# A nanobody at the surface of bacterial Hsp90

One aspartate, on a helix of the bacterial heat-shock protein Hsp90, drew hydrogen bonds from four consecutive residues of the starting nanobody. That arrangement, like every structure and binding outcome here, was predicted rather than measured.

Target sequence: MKEITQIVQEMISAHSCYQGLKDAGQAYLDSIGTDMEKQAAKKLIEVTEDSVQSIDEVLEFFQSERGKQVFGEETAANLTKQAKEVKAKDGKYCFCPACTAGVELLKRKAEIL

Starting nanobody: EVQLVESGGGLVQPGGSLRLSCAASGRSISYYMMAWYRQAPGKGRELVAGIRSRINTKYADSVKGRFTISRDNAKNTLYLQMNSLRPEDTAVYYCAAALKEPGYYFLVYEGDYDYWGQGTLVTVSS

A model of the two together, with the target as the first chain:
Amino acid sequence: MKEITQIVQEMISAHSCYQGLKDAGQAYLDSIGTDMEKQAAKKLIEVTEDSVQSIDEVLEFFQSERGKQVFGEETAANLTKQAKEVKAKDGKYCFCPACTAGVELLKRKAEIL
Amino acid sequence: EVQLVESGGGLVQPGGSLRLSCAASGRSISYYMMAWYRQAPGKGRELVAGIRSRINTKYADSVKGRFTISRDNAKNTLYLQMNSLRPEDTAVYYCAAALKEPGYYFLVYEGDYDYWGQGTLVTVSS
């Protein structure tokens, strides 16, 4: 089981990670052991909840012309298949590395709130 | 395919306020990252504000604290509240949209947006 700090590091280290989420994650990591820790954790959870993507959103992207341009047609088709499999098993969220880390953090948010 | 129509532009005095709307049709805006761009006469199009989700927003430095981007998924509409308007805010304002990529991307480059409205003119003058 990974430490919460490792999960946060993985989430904000993703190449695609938006600066606001990086800032919230780094602020949390910097706050550990200080009296700002709980406030920073609350903000990080709020931004993470706002940032994670649903499986439906990413399925729509993979099937789109832009998705085919970004990933190539063969890779986009494979990702579409994966997304449909996740959805068929009642999965609700994107399976990319950044989203996987964000969803794991949210599942364990009580550990830092 | 999403279709975008801007409204709410007009003539306003310096210090005044306007609210721009971008009505979307064809598809729910919840799937899109959206932005306002503007183009002043003789200049290139520049990002004014972008929104990926409720708190995932970005503003050009020149409009921070004066402009607020928001959206209402139920009305399928994007908004730009513009306060403390200045003559240099005079421009045609465009609504833009792109499907959200997997990951936490925030699109800032004009060429990353696939769908555009026709624009609405804002003139700030005495």

The aspartate, target Asp50, faced the binder's CDR2 loop. CDR1 met target Asp56, Glu57 and Glu60, while CDR3 reached from target Tyr18 to Phe61 and Arg66. Numbering is sequential along each chain, and all mutations were made in the incumbent, the best binder so far.

## 1. p.Thr57Arg

The binder bearing p.Thr57Arg was predicted to perform like the starting design, which remained the incumbent. Threonine in CDR2 had only grazed target Tyr18, and arginine found no steady partner. Nearby hydrogen bonds to target Asp50 and Ser51 disappeared without evident cost.

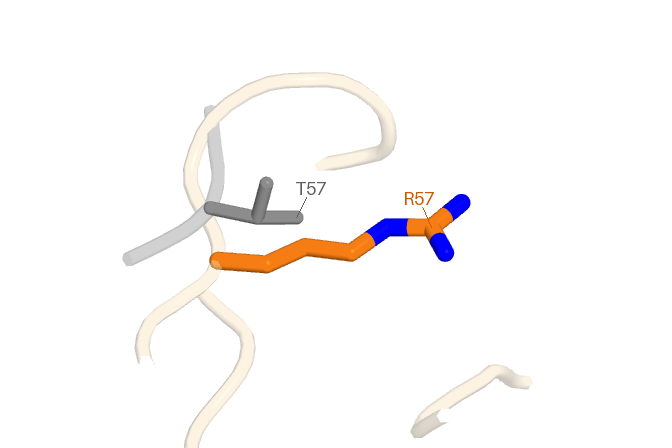
The p.Thr57Arg site, old side chain gray and new orange, with no target residue (otherwise blue) near enough to draw. Here and below, any dashes link polar atoms that lie close in one sampled model; the description keeps to bonds found in a majority of the models.

## 2. p.Leu99Tyr

Predicted binding after p.Leu99Tyr was essentially unchanged, and leucine stayed. Both side chains at this CDR3 position lay against target Glu60 and Phe61. The larger ring also reached target Ser64, but the wider coverage brought no clear benefit.

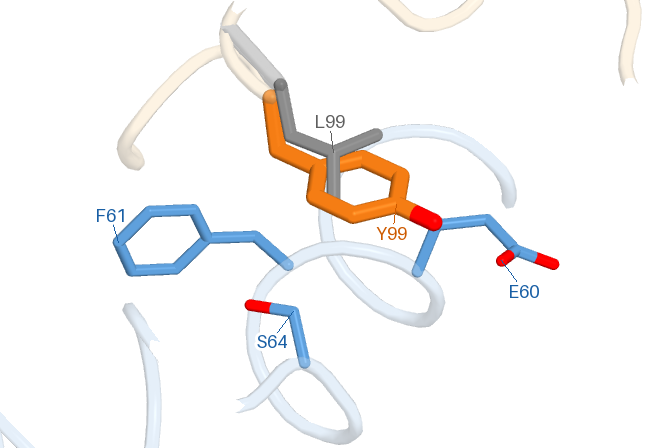
Mutation p.Leu99Tyr beside target Glu60, Phe61 and Ser64.

## 3. p.Ser30Gly/p.Asp114Asn

Versus the incumbent, p.Ser30Gly/p.Asp114Asn was modelled as the weaker binder. CDR1 position 30 merely brushed target Glu57 either way. In CDR3, neutral asparagine gave up the salt bridge to target Arg66, which also lost its hydrogen bond to the binder's Gly111 backbone. These losses seemed the likelier cause, although binder Glu101 now paired with that arginine.

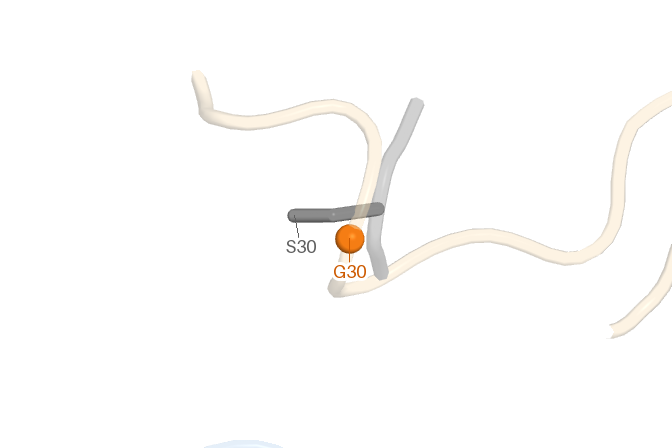
The p.Ser30Gly site, with no target residue near enough to draw.

## 4. p.Ser53Gly/p.Glu110Ala

With p.Ser53Gly/p.Glu110Ala, affinity was expected to rise, and this mutant became the incumbent. Glycine in CDR2 surrendered serine's hydrogen bonds to target Asp50, and binder Arg54 lost its salt bridge to target Glu46. CDR3 position 110 had no steady contact before or after. The contacts therefore left the gain unexplained.

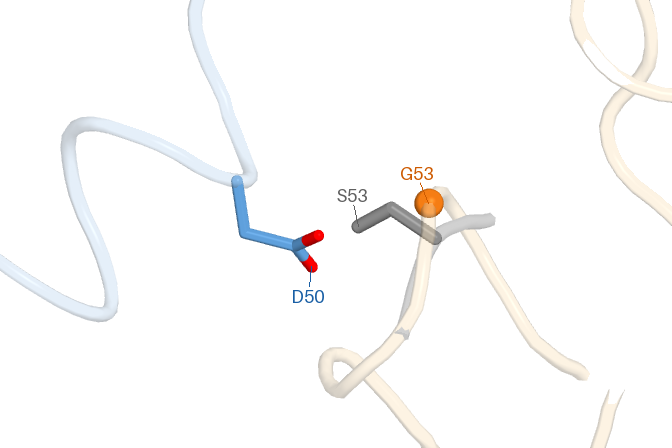
Mutation p.Ser53Gly beside target Asp50.

## 5. p.Glu101Pro/p.Leu107Pro

The binder bearing p.Glu101Pro/p.Leu107Pro roughly matched the incumbent in prediction and was not kept. Pro101 preserved glutamate's backbone hydrogen bond to target Gln53 and its contact with target Phe61, while neighbouring binder Pro102 shifted from target Val58 to Phe71. Position 107, also in CDR3, remained without a steady partner.

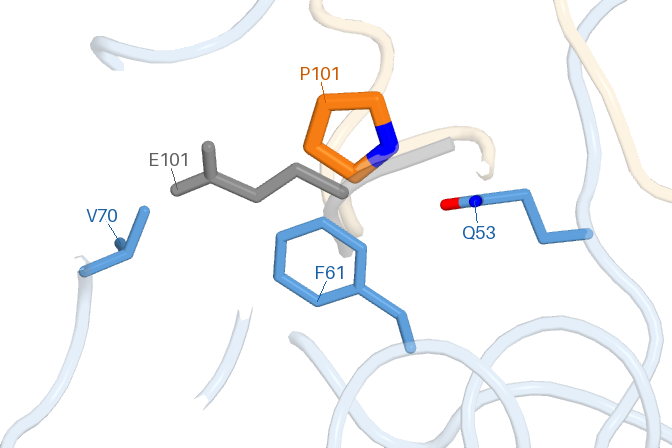
Mutation p.Glu101Pro with target Gln53, Phe61 and Val70.

## 6. p.Ile55Asn/p.Gly103Thr

Computed binding after p.Ile55Asn/p.Gly103Thr was greatly reduced. Ile55 in CDR2 had rested on target Glu46, Val47 and Asp50, and the Gly103 backbone in CDR3 had bonded to target Gln53. The mutant could not be placed reliably, so lost hydrophobic packing and crowding by the branched threonine were only conjectures.

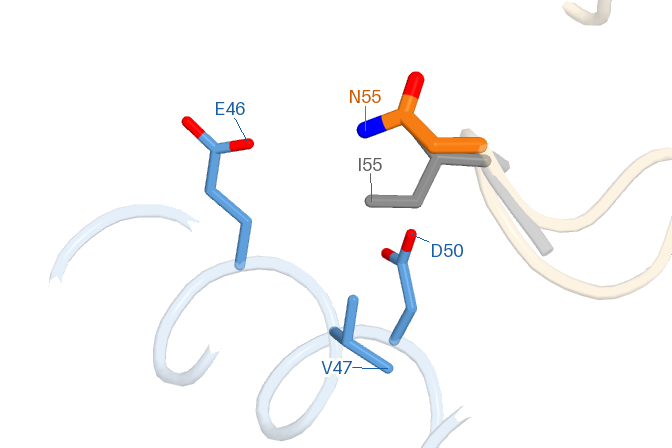
Mutation p.Ile55Asn with target Glu46, Val47 and Asp50.

## 7. p.Ile55Met/p.Pro102Val

Against the incumbent, p.Ile55Met/p.Pro102Val was predicted to be much the weaker binder. Methionine lost isoleucine's contact with target Val47, and some CDR2 hydrogen bonds to target Asp50 and Ser51 lapsed. Valine kept proline's partners, target Val58, Phe61 and Phe62, but lacked the ring that restrains the backbone. Shape and rigidity may have mattered more than hydrophobicity alone, and new salt bridges to target Arg66 did not compensate.

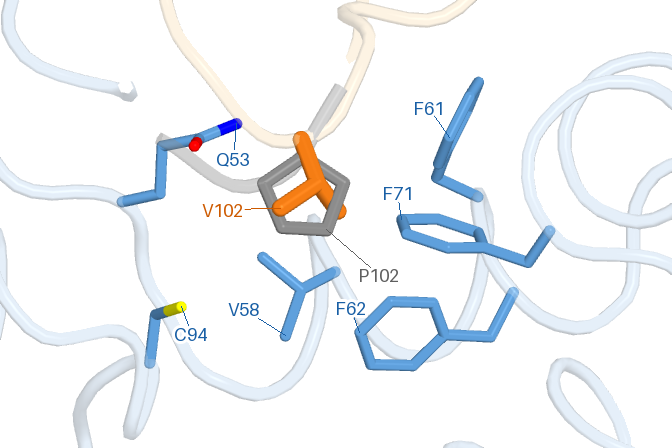
Mutation p.Pro102Val among target residues including Val58, Phe61 and Phe62.

## 8. p.Leu99Lys/p.Lys100Ser

With p.Leu99Lys/p.Lys100Ser, modelled affinity fell steeply. The mutations put a charge where leucine had covered target Glu60 and Phe61, and removed the lysine that paired with target Glu57. Either could have hurt, but no dependable bound structure emerged to show how.

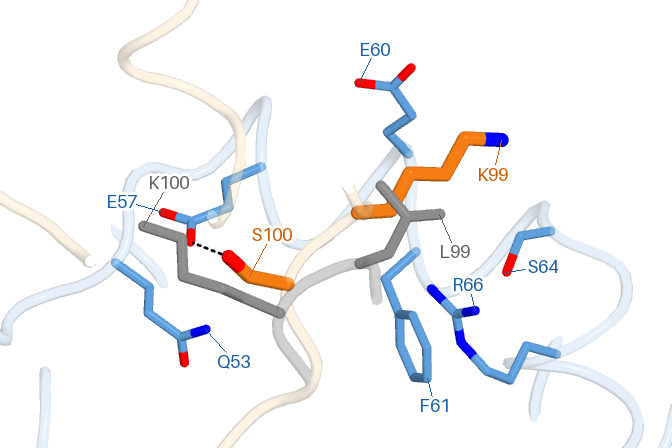
Mutations p.Leu99Lys/p.Lys100Ser near target Glu57, Glu60 and Phe61.

## 9. p.Leu99Ile/p.Asp114Glu

The binder bearing p.Leu99Ile/p.Asp114Glu was predicted to underperform the incumbent. Isoleucine retained leucine's contacts and added target Ser64. Glutamate touched target Arg66 without forming aspartate's salt bridge, and the binder's Gly111 bond vanished as its Glu101 again took up that arginine. Conserving charge was apparently insufficient when the side chain grew by a methylene.

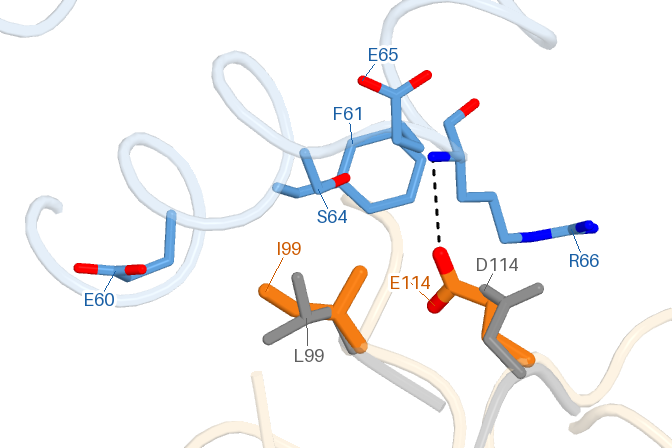
Mutations p.Leu99Ile/p.Asp114Glu near target Glu60, Phe61, Ser64 and Arg66.

## 10. p.Gly103Asn/p.Phe106Tyr

Predicted binding after p.Gly103Asn/p.Phe106Tyr was reduced. Asparagine kept the backbone bond to target Gln53 and added a hydrogen bond to the target's Ser51 backbone, which binder Arg52 released. Tyrosine lost phenylalanine's faint contact with target Tyr18, and binder Tyr104 lost its backbone pairing with the same residue. The new bond may have come at the expense of established ones.

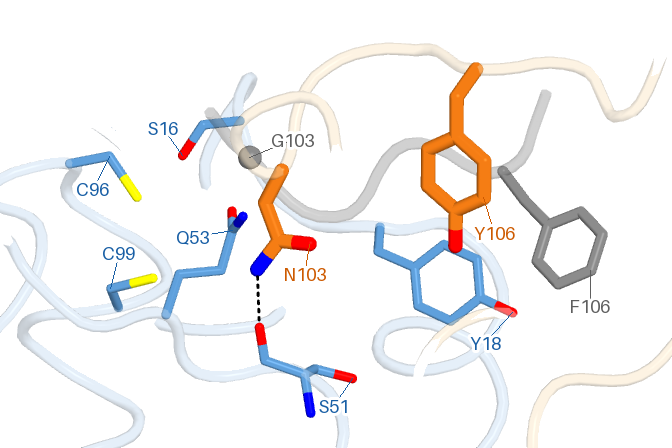
Mutations p.Gly103Asn/p.Phe106Tyr near target Tyr18, Ser51 and Gln53.

## 11. p.Ile55Met/p.Lys100His

Versus the incumbent, p.Ile55Met/p.Lys100His was computed to bind far more weakly. Methionine again missed target Val47. Histidine, shorter than lysine and mostly neutral, offered target Glu57 a hydrogen bond in place of a salt bridge. Both changes were plausible liabilities, and their shares could not be separated.

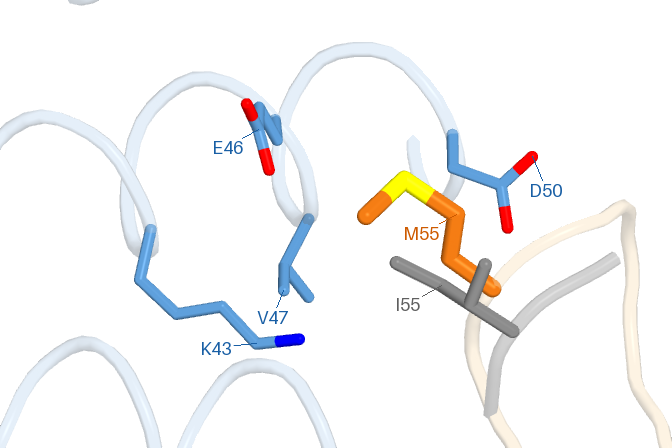
Mutation p.Ile55Met with target Lys43, Glu46, Val47 and Asp50.

## 12. p.Glu101Pro

With p.Glu101Pro alone, predicted affinity rose, giving a new incumbent. Contacts with target Gln53 and Phe61 persisted, and binder Pro102 again exchanged target Val58 for Phe71. Consecutive prolines may have stiffened CDR3 in a shape suited to this aromatic surface. Mutant 5 differed only by p.Leu107Pro, which had apparently cancelled the benefit.

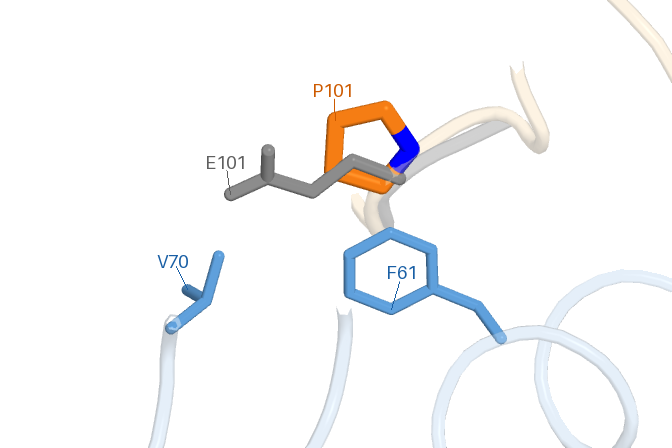
Mutation p.Glu101Pro beside target Phe61 and Val70.

## 13. p.Leu99Lys/p.Tyr104Leu

The binder bearing p.Leu99Lys/p.Tyr104Leu fell far short of the incumbent in prediction. Lysine gained a salt bridge to target Glu60 but left target Phe61, and binder Tyr31 withdrew from the acidic patch. Leucine at 104 kept backbone pairing but lost tyrosine's packing against target Met11, Tyr18, Leu21 and Val52. Diminished nonpolar contact probably outweighed the new ion pair.

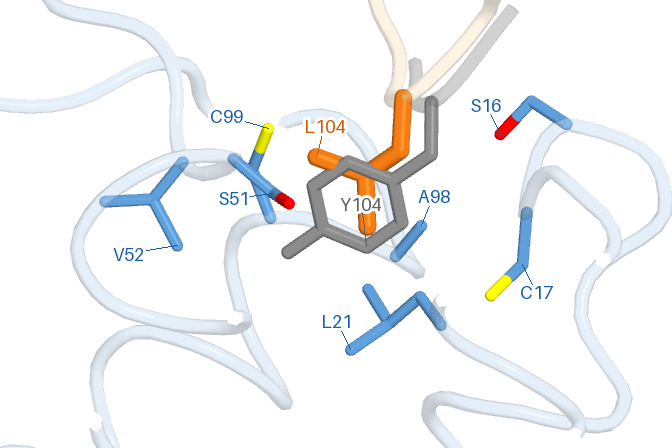
Mutation p.Tyr104Leu near target Cys17, Leu21, Ser51, Ala98 and Cys99.

## 14. p.Met33Gln/p.Tyr113Phe

Modelled binding after p.Met33Gln/p.Tyr113Phe improved, and both mutations were carried forward. Neither position, in CDR1 and CDR3 respectively, touched the target steadily before or after. Binder Tyr104 left target Ala98 and hydrogen-bonded to the backbone of target Cys99. An indirect adjustment of the loops was possible, but the contacts did not establish a cause.

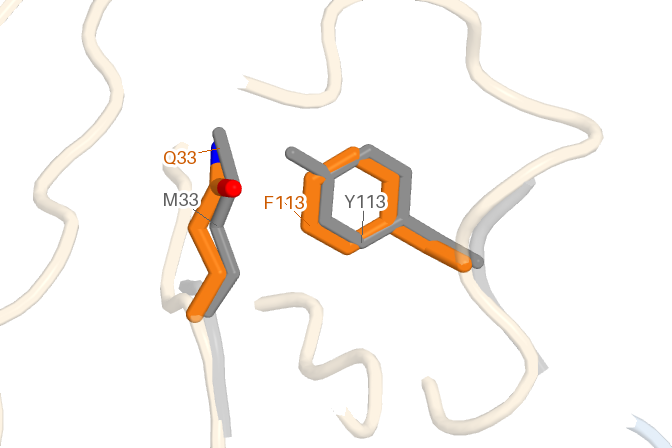
The p.Met33Gln/p.Tyr113Phe sites, with no target residue near enough to draw.

## 15. p.Pro101Arg/p.Tyr104Val

Against the new incumbent, p.Pro101Arg/p.Tyr104Val was predicted to be the weaker binder. Arginine kept proline's contacts but brought a positive charge close to target Arg66. Valine no longer reached target Met11, Val52 or Cys99, and had no hydroxyl to offer the target backbone. Repulsion and an underfilled pocket could each have contributed.

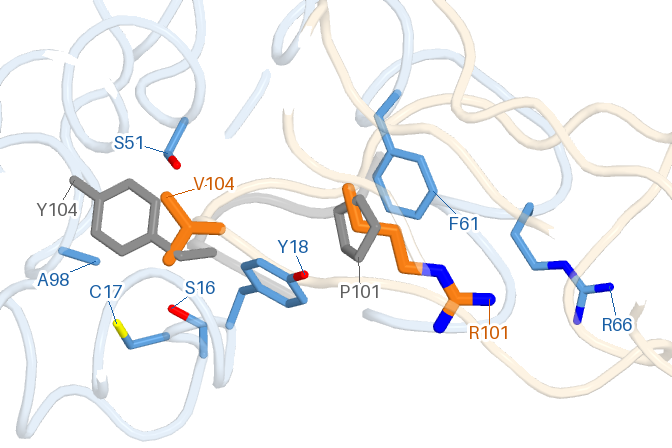
Mutations p.Pro101Arg/p.Tyr104Val near target Tyr18, Ser51, Phe61 and Arg66.

## 16. p.Leu99Trp/p.Gly103Asn

With p.Leu99Trp/p.Gly103Asn, affinity was expected to fall. Tryptophan touched target Glu60, Phe61 and Ser64, as the tolerated tyrosine had. Asparagine moved the backbone bond at 103 from target Gln53 to Ser16 and lay against target Cys96, which binder Pro102 relinquished. Suspicion fell on the loss of glycine, although no mutant isolated it.

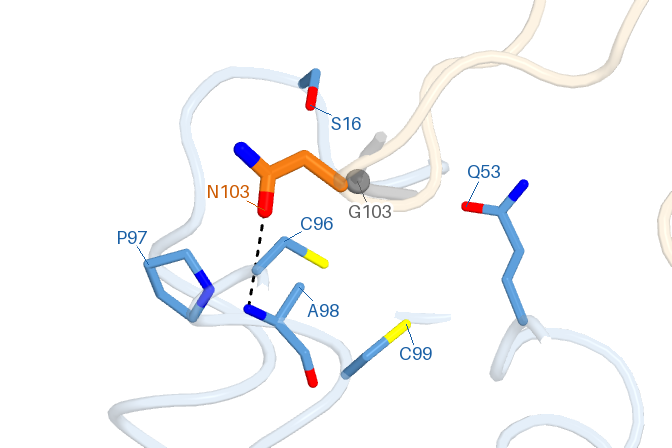
Mutation p.Gly103Asn near target Ser16, Gln53 and Cys96.

## 17. p.Arg52Tyr

The binder bearing p.Arg52Tyr was computed to underperform the incumbent. The CDR2 ring settled against target Tyr18 and Ser51 but did not reproduce arginine's hydrogen bond to the Ser51 backbone. Binder Lys100 also lost its backbone bond to target Gln53. A long, flexible donor seemed to suit this position better than added aromatic surface.

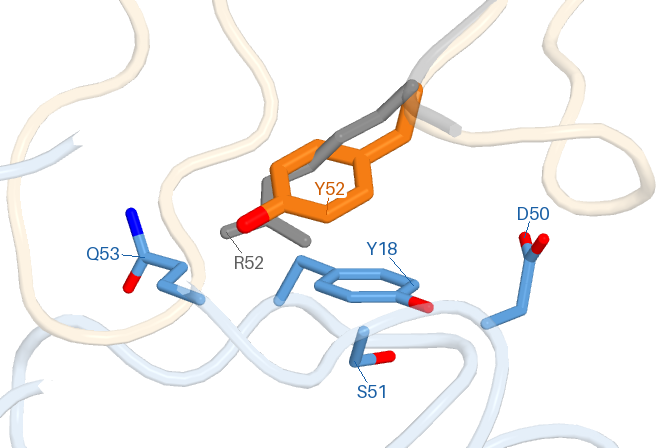
Mutation p.Arg52Tyr with target Tyr18, Asp50, Ser51 and Gln53.

## 18. p.Gly103Phe/p.Tyr105Asn

Predicted binding after p.Gly103Phe/p.Tyr105Asn was sharply reduced. Phenylalanine met target Ser16, Phe71 and Cys96 but forfeited glycine's backbone bond to target Gln53. Asparagine lost both the packing and the backbone pairing that tyrosine had made with target Ser16. Together they probably unseated this stretch of CDR3.

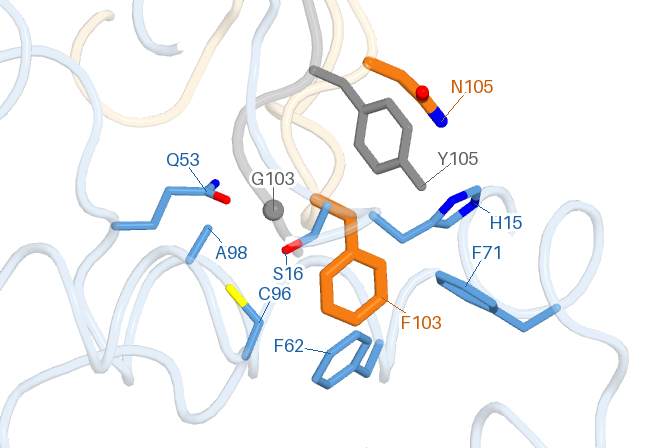
Mutations p.Gly103Phe/p.Tyr105Asn near target Ser16, Gln53, Phe71 and Cys96.

## 19. p.Tyr104Arg

Versus the incumbent, p.Tyr104Arg was modelled as a far weaker binder. Arginine lay against target His15 and Tyr18, abandoning target Met11, Leu21, Ser51, Val52 and Cys99, while CDR2 lost bonds to target Asp50 and Ser51. This single mutation suggested that the largely nonpolar pocket suited an aromatic ring much better than a charged group that is costly to bury.

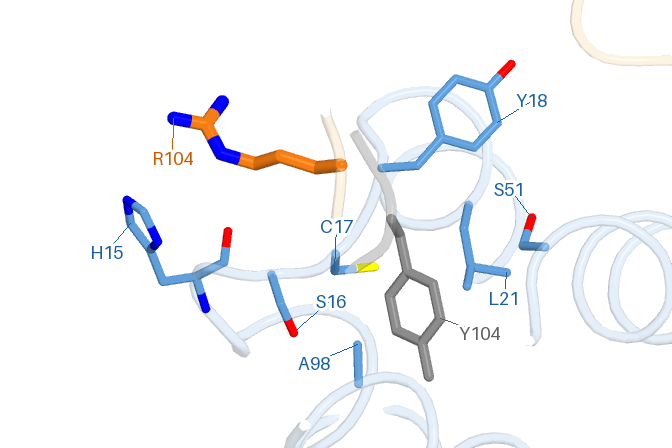
Mutation p.Tyr104Arg near target His15, Ser16, Tyr18 and Leu21.

## What the target favoured

The best design was mutant 14, carrying p.Met33Gln/p.Ser53Gly/p.Glu101Pro/p.Glu110Ala/p.Tyr113Phe. It was predicted to bind far better than the start, with a confidently modelled interface.

Final nanobody: EVQLVESGGGLVQPGGSLRLSCAASGRSISYYQMAWYRQAPGKGRELVAGIRGRINTKYADSVKGRFTISRDNAKNTLYLQMNSLRPEDTAVYYCAAALKPPGYYFLVYAGDFDYWGQGTLVTVSS

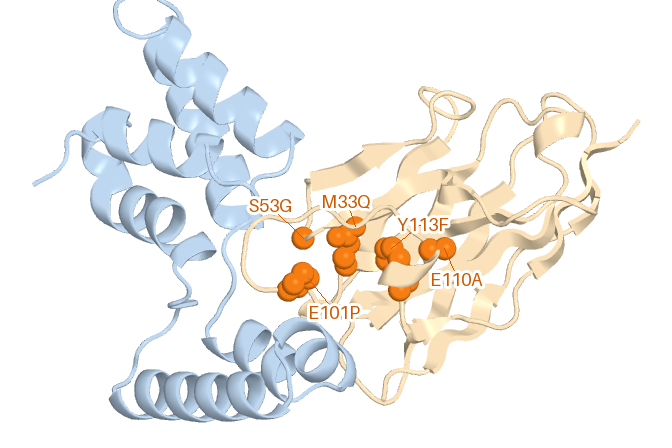
The final complex, target pale blue and binder pale orange, with side chains that differ from the start as orange spheres.

The predictions favoured a CDR3 with tyrosine at 104, filling the pocket around target Leu21 and Val52 while hydrogen-bonding to the target backbone. Prolines at binder 101 and 102 suited the target's phenylalanines, and the binder's Gly103 and Tyr105 supplied backbone bonds. Binder position 99 accepted leucine or tyrosine against target Phe61. In CDR2, arginine at 52 was preferred beside target Ser51. Paired mutations pointed, less certainly, to branched isoleucine at 55 against target Val47, lysine at 100 opposite target Glu57, and aspartate at 114 opposite target Arg66.

Designs fared worse in prediction when they included a side chain at binder 103, lysine at 99, or a smaller or charged residue at 104. Extra contacts were an unreliable guide: the computed gains came from mutations that left these anchors in place and changed the loop residues around them.